# Fitting an antibody Fv to a RelE/ParE family toxin

The surface covered by this antibody combined a helical face, where hydrophobic side chains lay among charged ones, with neighbouring strands and loops. It belonged to a type II toxin-antitoxin system RelE/ParE family toxin from Jiella, and the sequence used may be one domain of that protein.

Target sequence: MSRLHFTPAADRDLAAIYIYSYARFGQAQADRYVTEIVRRCEAVASGRLPSRDASRYRKGLRSHRTGSHIVFHLDSGRGELLVVRILHSRMRLDDHL

Starting heavy and light variable domains: VH: QVQLQESGAEVMKPGASVKISCKATGYTFTDDEIEWMKQRPGGGLEYIGEIDFDDGETYYNEKFKGKATFTADTSSNTAYMQLSSLTSEDSAVYYCARYDSNTNYWGQGTTLTVSS VL: DIELTQSPATLSVTPGDSVSLSCRASQSVGLFVHWYQQKSHEPPRLLIKYRFVLMSGIPSRFSGSGSGTDFTLSINSVETEDFGMYFCGQSFNDPTTFGGGTKLEIK

Co-folded model of the target and the binder:
């Protein structure tokens, strides 16, 4: 059972990634990529995958990488993961966090 | 714990306007958006649109432009939807909903009956 | 607008049966399909987000699958509390749209 949640901003980030990937690489590749993003989020939420400290941007913020994107999230303290943003690794992260 | 409390059932005449409220209690992170849905008899759901509490930005489904108007009062954590120029086609249950850090919440629904 | 077509309209089963509910989109929505349950006189409840992610507190007998335009909600060993309406919704393209629903009822 997954304990994974997304903010509206994270939902929009994921949709934008899919649209971009679809246009560049086609449906199958885009679907695999965004599916992997979500699956790695589940792995972090369950403790199967480690995350990195990202508190320099916001108190309690953590992150992990999937492909060319960095996923930023918070722990609810109940073993639930809240995905806050999904940003390209080449972005200026201070401007978006 | 987040809860959404909607205003009570309304019975209105054709041509009138109605304002439905959705009061949010309990806090979650940052991106607070209130979505509005219509459900007519027979169960069909339609998305009306949404409003962002933080900046008041709105989005309307094209079908409801001119029919629905969203506002928000951040000091009372209350979102409003006004429906104008009511007809019998507006008779439905109206829901507000939001995402938060833990779950997706829906209000209890506001039943609107428009009858002549 | 993206149309979502759910089938069957009604599914009559005995508790303990396993069932599959279908949702077909008029164009590819990929991951961006969600499943809702609505019991009588209650608001809808999000069961599954992004095709396969179970929401907190949802029993593991629920699962979602599919790809592209064809999606399935599966309930393994239906319990009496599962009877009600089920909707799919898509968030890929504006506006958000919903299927017409499948009623799961006791045989």
């Amino acid at each position: 059972m997954s304990r994974l949640h997304f903010t509206p901003a994270a939902d929009r980030d994921l949709a934008a990634i899919y649209i971009y990937s679809y246009a560049r690489f086609g449906q199958a590749q885009a679907d695999r990529y965004v599916t992997e993003i979500v699956r790695r989020c589940e792995a972090v939420a369950s403790g199967r995958l480690p995350s990195r400290d990202a508190s320099r941007y916001r108190k309690g913020l953590r992150s992990h990488r999937t492909g060319s994107h960095i996923v930023f999230h918070l722990d609810s303290g109940r073993g639930e993961l809240l995905v806050v943003r999904i940003l390209h690794s080449r972005m200026r992260l201070d401007d978006h966090l | 714990q987040v809860q959404l409390q909607e205003s009570g059932a309304e019975v209105m005449k054709p041509g009138a306007s109605v304002k439905i409220s959705c009061k949010a209690t309990g806090y979650t992170f940052t991106d607070d958006e209130i979505e509005w849905m219509k459900q007519r008899p027979g169960g069909g759901l339609e998305y009306i649109g949404e409003i962002d509490f933080d900046d008041g930005e709105t989005y309307y489904n094209e079908k409801f432009k001119g029919k629905a108007t969203f506002t928000a009062d951040t000091s009372s954590n209350t979102a409003y939807m006004q429906l104008s120029s009511l007809t019998s086609e507006d008779s439905a249950v109206y829901y507000c909903a939001r995402y938060d850090s833990n779950t997706n919440y829906w209000g209890q629904g506001t039943t609107l009956t428009v009858s002549s | 607008d993206i149309e979502l077509t759910q089938s069957p309209a009604t599914l009559s089963v005995t508790p303990g049966d396993s069932v599959s509910l279908s949702c077909r989109a008029s164009q590819s929505v990929g991951l961006f399909v969600h499943w809702y349950q609505q019991k009588s006189h209650e608001p809808p409840r999000l069961l599954i987000k992004y095709r396969f992610v179970l929401m907190s507190g949802i029993p593991s007998r629920f699962s979602g699958s599919g790809s592209g335009t064809d999606f399935t909600l599966s309930i393994n060993s239906v319990e009496t509390e599962d009877f009600g309406m089920y909707f799919c919704g898509q968030s890929f393209n504006d506006p958000t749209t919903f299927g017409g629903g499948t009623k799961l009822e006791i045989k």

Binding was never measured; every structure and effect described here came from computational prediction. Residues are numbered sequentially along each chain, not by an antibody scheme. Antibody residues are marked heavy or light, and all others belong to the target.

In the starting model, the light chain lay across the helices from Asp11 to Arg39, while the heavy chain met Pro8, Arg12 and the strand residues His5 and Leu82. Each round applied one or more changes to the running best, initially the starting design.

## Round 1: light L31G and F52Y

Here light L31G and F52Y sharply lowered predicted binding. Light Leu31 in CDR-L1 had rested against Leu14 and Val34, and light Phe52 in CDR-L2 against Thr35, Val38 and Arg39. The variant could not be placed reliably. Glycine removed a hydrophobic side chain and tyrosine added a hydroxyl that might be costly to bury, but their effects could not be separated. Both were discarded.

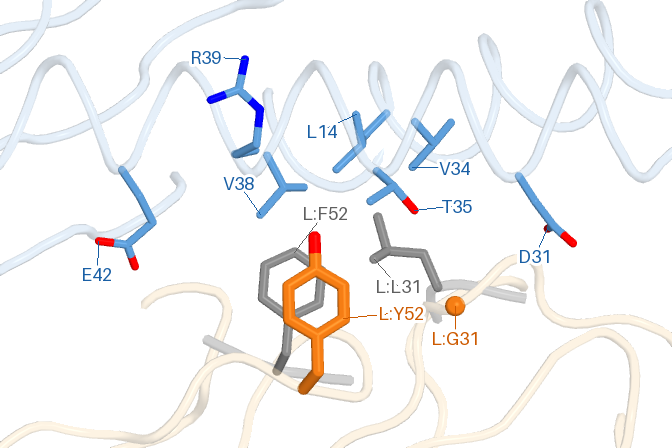
Light L31G and F52Y near Leu14, Val34, Thr35, Val38 and Arg39, with old side chains gray, new ones orange and target residues blue. Throughout, dashed lines are the polar contacts of just the one model drawn; some don't hold up in repeat predictions, and the text doesn't count them.

## Round 2: heavy D31W, E33Y and Y99L

Carrying heavy D31W, E33Y and Y99L, the binder was predicted to bind better than the running best, and its pose shifted. In CDR-H1, heavy Asp31 had touched Pro8, whereas tryptophan reached Arg58, Leu74 and Val84, a patch plausibly suited to a broad aromatic ring. Heavy Tyr33 lay against Thr7 and Pro8, giving up the glutamate's salt bridge to Arg12. Heavy residue 99 in CDR-H3 moved from grazing Phe6 and Asp11 to grazing His5 and Leu82.

Elsewhere, heavy Glu50 met Pro8 and took over the pairing with Arg12, heavy Asp54 paired with Arg58, and light Arg51 lost its hydrogen bond to Thr35. All three changes were carried forward, with the credit undivided.

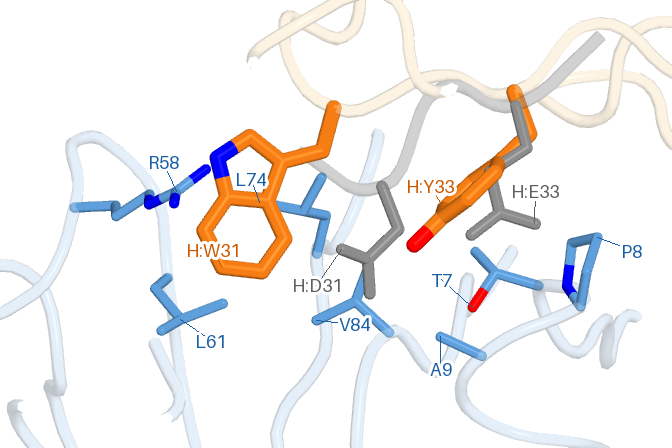
Heavy D31W and E33Y near Thr7, Pro8, Arg58, Leu74 and Val84, with the old binder laid onto the new pose.

## Round 3: light F92W

What light F92W did was to lower predicted affinity greatly. Light Phe92 in CDR-L3 had leaned on Tyr18 and Ile19, and with tryptophan no dependable complex emerged. The larger ring may not have fitted against this helix. The change was dropped.

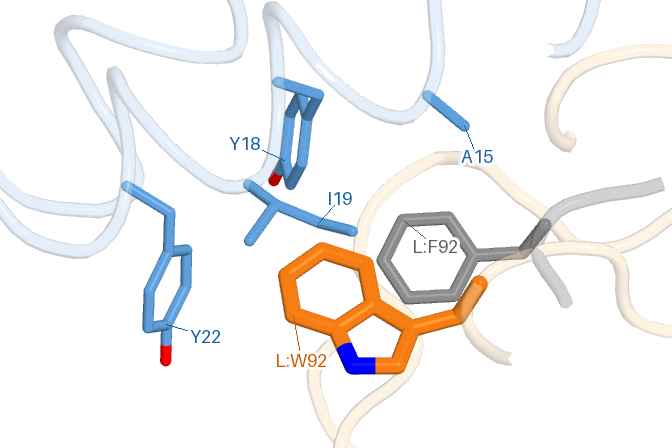
Light F92W beside Ala15, Tyr18, Ile19 and Tyr22.

## Round 4: heavy E50P

Here heavy E50P cut predicted binding steeply. Heavy Glu50 in CDR-H2 had contacted Pro8 and formed a salt bridge with Arg12; the proline variant had no trustworthy pose. Proline removed the charge and may also have distorted the antibody's backbone. Glutamate stayed.

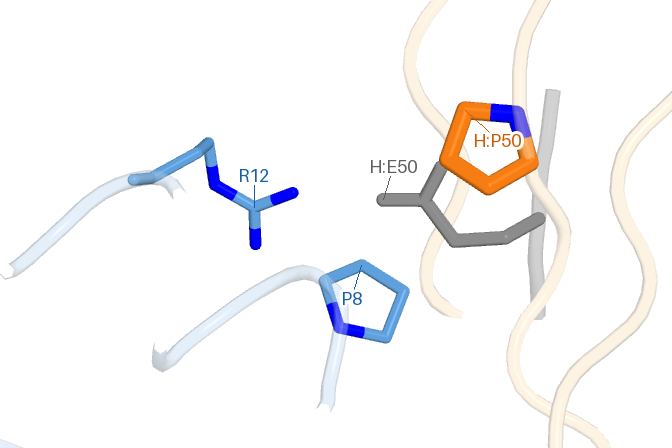
Heavy E50P beside Pro8 and Arg12.

## Round 5: light L31I and F92L

With light L31I and F92L, the binder was expected to outperform the running best. Light Ile31 touched Val34, as leucine had. Light Leu92 kept the contacts with Tyr18 and Ile19 and added Ala15, suggesting that a compact, flexible side chain nestled more closely against the helix. Heavy Phe29 gained contact with Leu82, while the bridge from heavy Asp54 to Arg58 lapsed. Both changes were kept, though neither was tested alone.

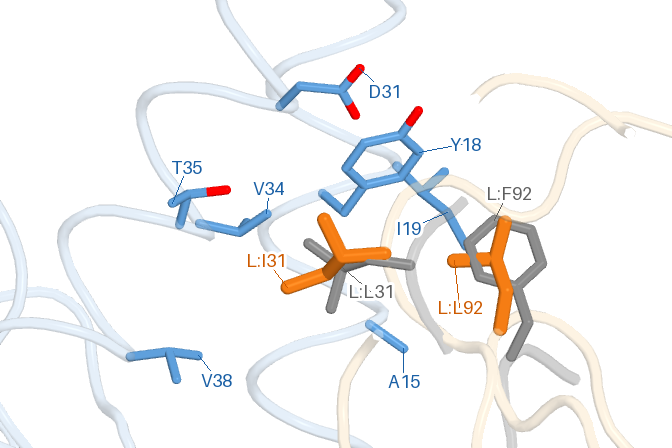
Light L31I and F92L near Ala15, Tyr18, Ile19 and Val34.

## Round 6: heavy Y59W and S101Q

The effect of heavy Y59W and S101Q was to leave predicted affinity about unchanged. In CDR-H2, heavy Trp59 lay against Arg12 just as tyrosine had. Heavy Ser101 in CDR-H3 had skimmed His5 and Glu80; glutamine also reached Asp75, Ser76 and Leu82, but only lightly.

Heavy Asp54 regained Arg58 and light Ser28 hydrogen-bonded to Gln27, while heavy Phe29 left Ser76 and Leu82. Gains and losses may have cancelled, and neither change was adopted.

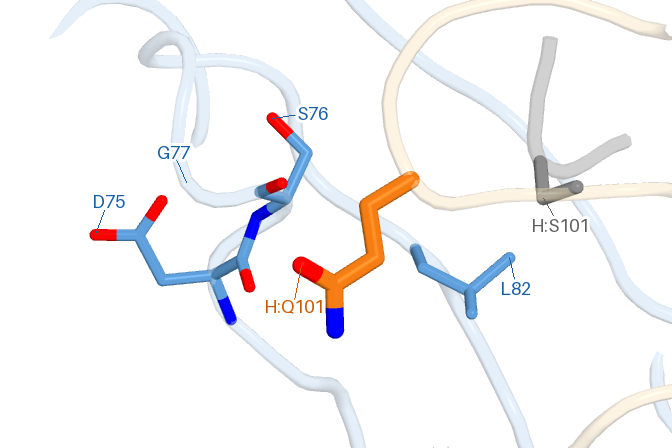
Heavy S101Q near Asp75, Ser76, Gly77 and Leu82, with the old binder laid onto the new pose.

## Round 7: light L54F

Here light L54F held predicted binding steady. Light Leu54 in CDR-L2 had made a backbone-to-backbone hydrogen bond with Ser2, which phenylalanine merely brushed. Light Val53 lost Glu42 and light Ser56 lost Arg3, while heavy Asp54 paired with Arg58. These peripheral contacts appeared to be exchangeable at little cost. Leucine was retained.

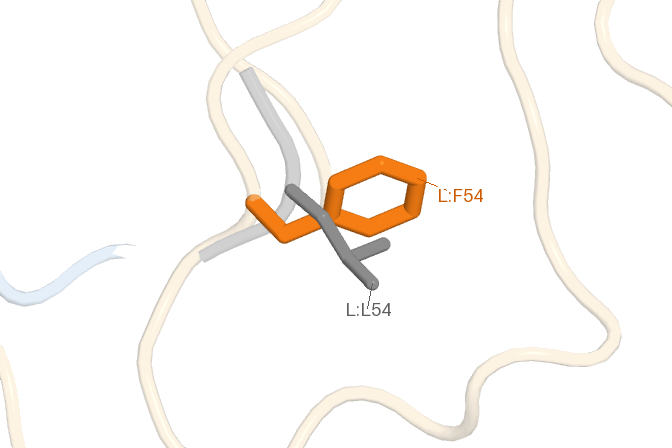
Light L54F, with no target residue close enough to be drawn.

## Round 8: light Y50L

Carrying light Y50L, the binder was modelled as binding far worse than the running best. Light Tyr50 in CDR-L2 had fitted against Phe6, Leu14 and Val38 while hydrogen-bonding to Asp11. Leucine kept Phe6 and Leu14 but lost Val38 and the hydrogen bond, and light Val53 parted from Glu42. The site apparently needed the ring's reach, its hydroxyl, or both, so tyrosine stayed.

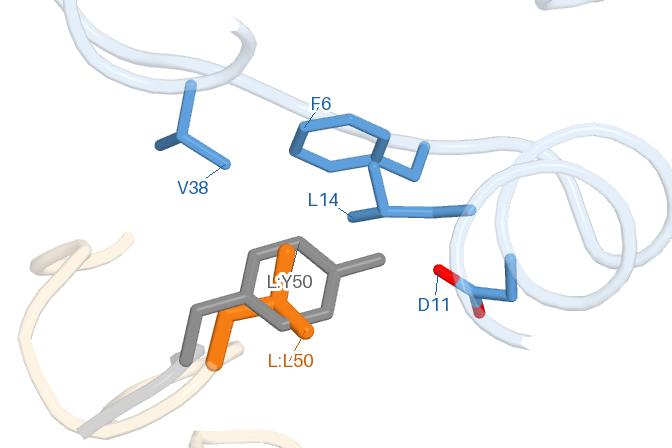
Light Y50L among Phe6, Asp11, Leu14 and Val38.

## Round 9: light F52L

What light F52L did was to lower computed affinity. The phenyl ring had spanned Thr35, Val38 and Arg39, whereas leucine held no lasting contact with the target. A flat ring probably covered this helical surface in a way the shorter, branched side chain could not. The bridge from heavy Asp54 to Arg58 returned without making up the loss, and the change was rejected.

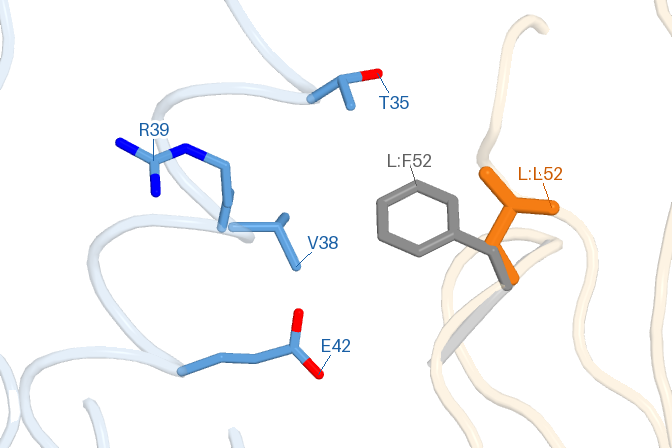
Light F52L near Thr35, Val38, Arg39 and Glu42.

## Round 10: heavy T103G

Here heavy T103G raised predicted binding. Heavy Thr103 in CDR-H3 had only grazed His5, and glycine grazed His5 and Glu80, so direct contacts explained little. Nearby, heavy Ser101 settled against Leu82 as heavy Phe29 withdrew from it. Glycine may have freed the loop to lie more comfortably along the strands. The variant became the running best.

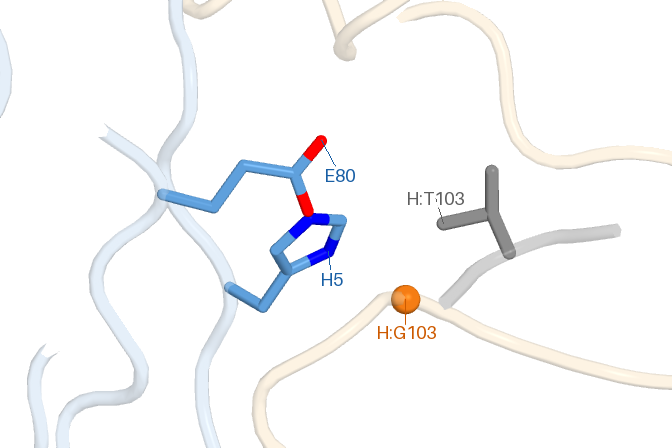
Heavy T103G near His5 and Glu80, with the old binder laid onto the new pose.

## Round 11: heavy D100N

With heavy D100N, the binder was predicted to bind much like the running best. Heavy Asp100 in CDR-H3 had sat at the margin of Leu82, and asparagine faintly touched Thr7 as well. Heavy Leu99 lost its hold on both residues. The negative charge, which had no salt-bridge partner on the target, seemed dispensable, but the change was not kept.

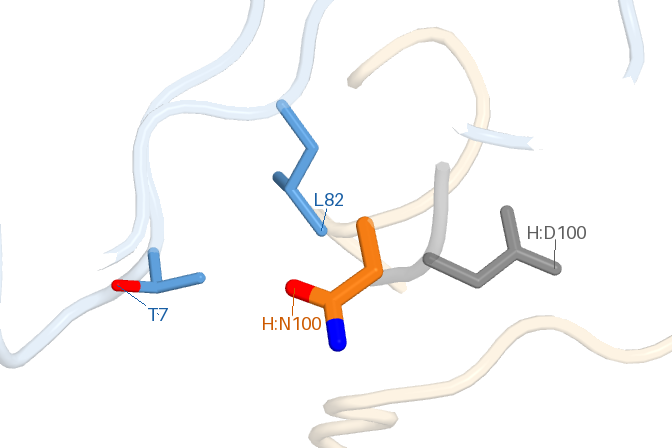
Heavy D100N beside Thr7 and Leu82.

## Round 12: heavy W31Y, light F32V and K49L

Together, heavy W31Y, light F32V and light K49L reduced predicted affinity severely. Heavy Trp31 had covered Arg58, Leu74 and Val84; light Phe32 in CDR-L1 had covered Leu14, Ala15 and Tyr18; and light Lys49, a framework residue, had touched Phe6 and paired with Asp11. No credible pose remained. Shrinking two aromatics and removing a charge offered several possible causes, none isolated. All three changes were discarded.

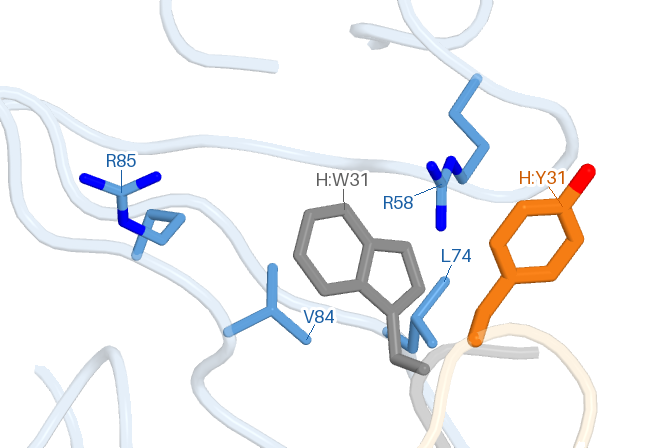
Heavy W31Y near Arg58, Leu74, Val84 and Arg85, with the variant laid onto the earlier design's pose.

## Round 13: light G30T and L54A

Here light G30T and L54A weakened predicted binding greatly. Light Gly30 in CDR-L1 had hardly met Tyr18 and Asp31, whereas threonine pressed against the first and hydrogen-bonded to the second. Light Ala54 lost the backbone bond to Ser2, only skimming it and Met1, and heavy Leu99 left Leu82.

The contacts did not explain so large a fall, since the Ser2 bond had been lost harmlessly in round 7. Threonine may have strained the loop, or alanine removed internal support. Neither was kept.

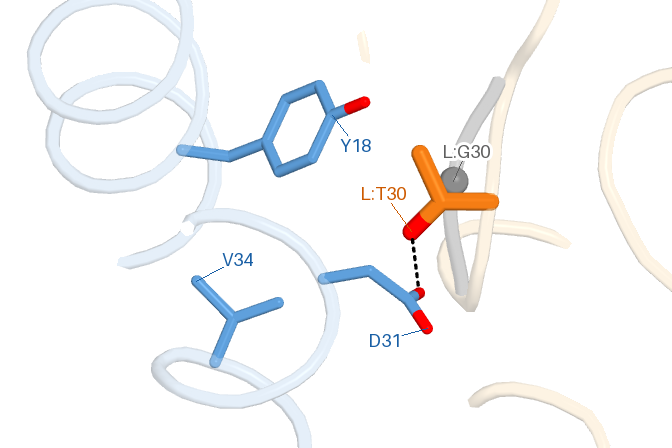
Light G30T near Tyr18, Asp31 and Val34.

## Round 14: light M55Q

Carrying light M55Q, the binder was expected to match the running best. Light Met55 in CDR-L2 had loosely bordered Met1, Ser2, Leu4 and His5, and glutamine bordered all but Ser2. Light Asp94 gained a salt bridge to Arg12, while heavy Ser101 lost Leu82. So loose a fit probably left room for a polar side chain. Methionine stayed.

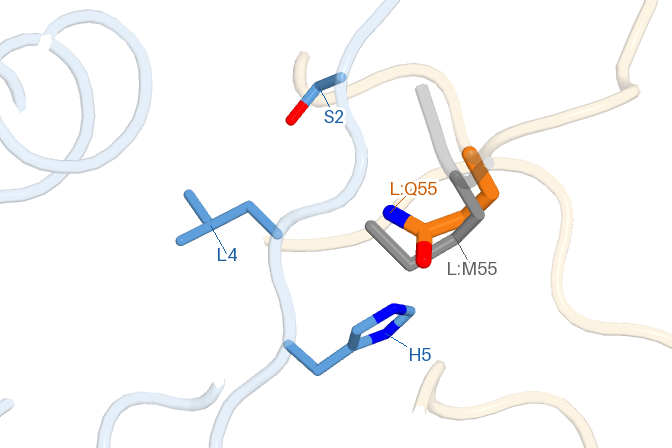
Light M55Q beside Ser2, Leu4 and His5.

## Round 15: light F52Y and L54F

The effect of light F52Y and L54F was a large drop in predicted affinity. Light Tyr52 sustained none of phenylalanine's contacts with Thr35, Val38 and Arg39. Light Phe54 traded the Ser2 bond for a glancing touch on Arg3, and heavy Trp31 lost Leu74. Because L54F alone had been neutral on an earlier design, the tyrosine was the likelier cause, its hydroxyl perhaps preventing the ring from seating. Both changes were dropped.

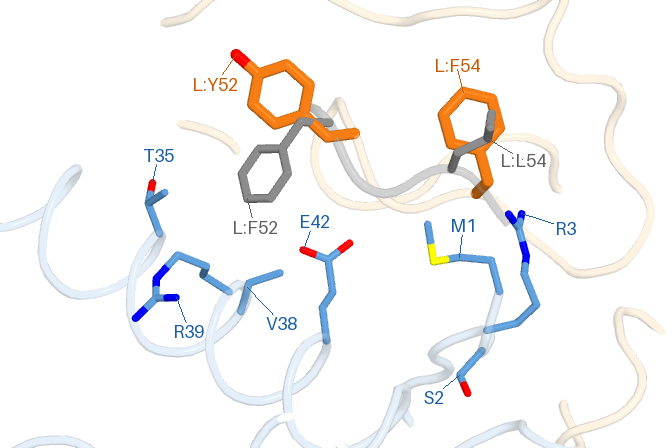
Light F52Y and L54F with Met1, Ser2, Arg3, Thr35, Val38, Arg39 and Glu42.

## Round 16: heavy W31D and S101G, light F52Y

Here heavy W31D and S101G, with light F52Y, lowered predicted binding. Heavy Asp31 abandoned Arg58, Leu74 and Val84 and just reached Leu82. Heavy Gly101 exchanged contact with Leu82 for a backbone hydrogen bond to His5, and light Tyr52 kept only Thr35. Heavy Tyr59 also lost Arg12, and heavy Leu99 lost Thr7 and Leu82. Thinner packing by both chains plausibly caused the decline, though no single change could be blamed. None was adopted.

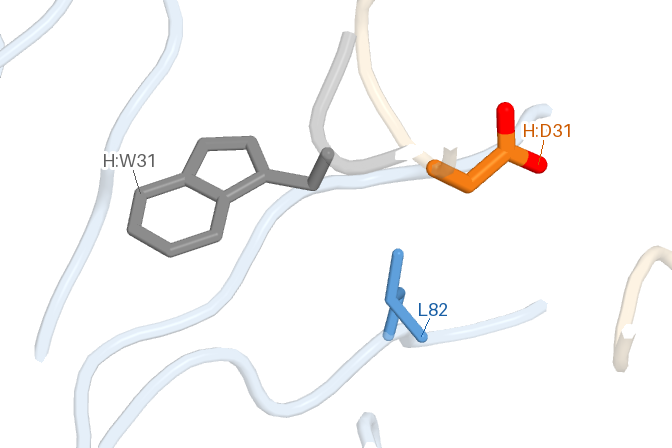
Heavy W31D near Leu82, with the old binder laid onto the new pose.

## Round 17: heavy Y59F

With heavy Y59F, the binder was computed to bind about as well as the running best. Phenylalanine lay against Arg12 as tyrosine had, and light Asp94 again formed a bridge to that arginine. Together with round 6, this suggested that an aromatic face was enough here and the hydroxyl unnecessary. Tyrosine was left in place.

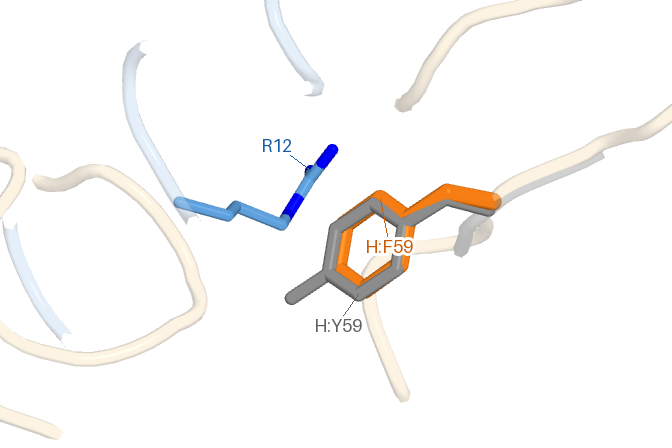
Heavy Y59F beside Arg12.

## Round 18: heavy E50M and D100E

What heavy E50M and D100E did was to lower predicted affinity. Heavy Met50 preserved the Pro8 contact but could not form the salt bridge to Arg12. Heavy Glu100 pressed on Leu82, which aspartate had only grazed, while heavy Leu99 lost Thr7 and Leu82 and heavy Glu35 lost Pro8. The missing bridge was a plausible cause, consistent with round 4, but was not isolated. Both changes were rejected.

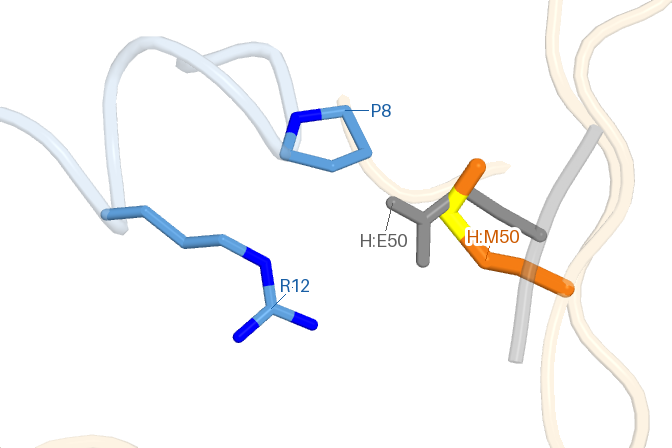
Heavy E50M beside Pro8 and Arg12.

## The resulting design

The best design overall came from round 10 and carried heavy D31W, E33Y, Y99L and T103G with light L31I and F92L. It was predicted to bind far better than the starting design, with a confidently modelled interface.

Final sequences: VH: QVQLQESGAEVMKPGASVKISCKATGYTFTWDYIEWMKQRPGGGLEYIGEIDFDDGETYYNEKFKGKATFTADTSSNTAYMQLSSLTSEDSAVYYCARLDSNGNYWGQGTTLTVSS VL: DIELTQSPATLSVTPGDSVSLSCRASQSVGIFVHWYQQKSHEPPRLLIKYRFVLMSGIPSRFSGSGSGTDFTLSINSVETEDFGMYFCGQSLNDPTTFGGGTKLEIK

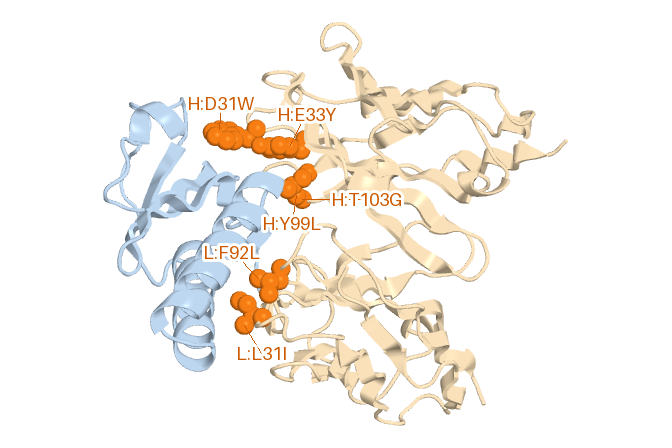
The whole final complex, with the target pale blue, the binder pale orange and side chains that differ from the start as orange spheres.

## What the predictions favored

On the helical face, the predictions favored light Tyr50, with its ring against Phe6, Leu14 and Val38 and a hydrogen bond to Asp11, and light Phe52 across Thr35, Val38 and Arg39. Leucine did poorly at both positions, as did every variant with light Tyr52. Light position 92 accepted a medium-sized hydrophobic residue against Ala15, Tyr18 and Ile19, but not tryptophan. Light Ile31 and Phe32 supplied further hydrophobic cover, and light Lys49 and Arg51 paired with Asp11 and Asp31, although none of these four was tested alone.

On the heavy side, the favored arrangement placed tryptophan at position 31 over Arg58, Leu74 and Val84, tyrosine at 33 against Thr7 and Pro8, and leucine at 99 against His5, Thr7 and Leu82. These arrived as a set. Glycine was preferred to threonine at heavy 103, and Arg12 was best served by glutamate at heavy 50, with an aromatic ring alongside at heavy 59.

Light 54 and 55 and heavy 100 each tolerated a substitution without predicted gain, and extra contacts were no guarantee of improvement. The predictions argued against shrinking the main aromatic side chains, removing the acid at heavy 50, crowding light 92, or combining threonine at light 30 with alanine at light 54.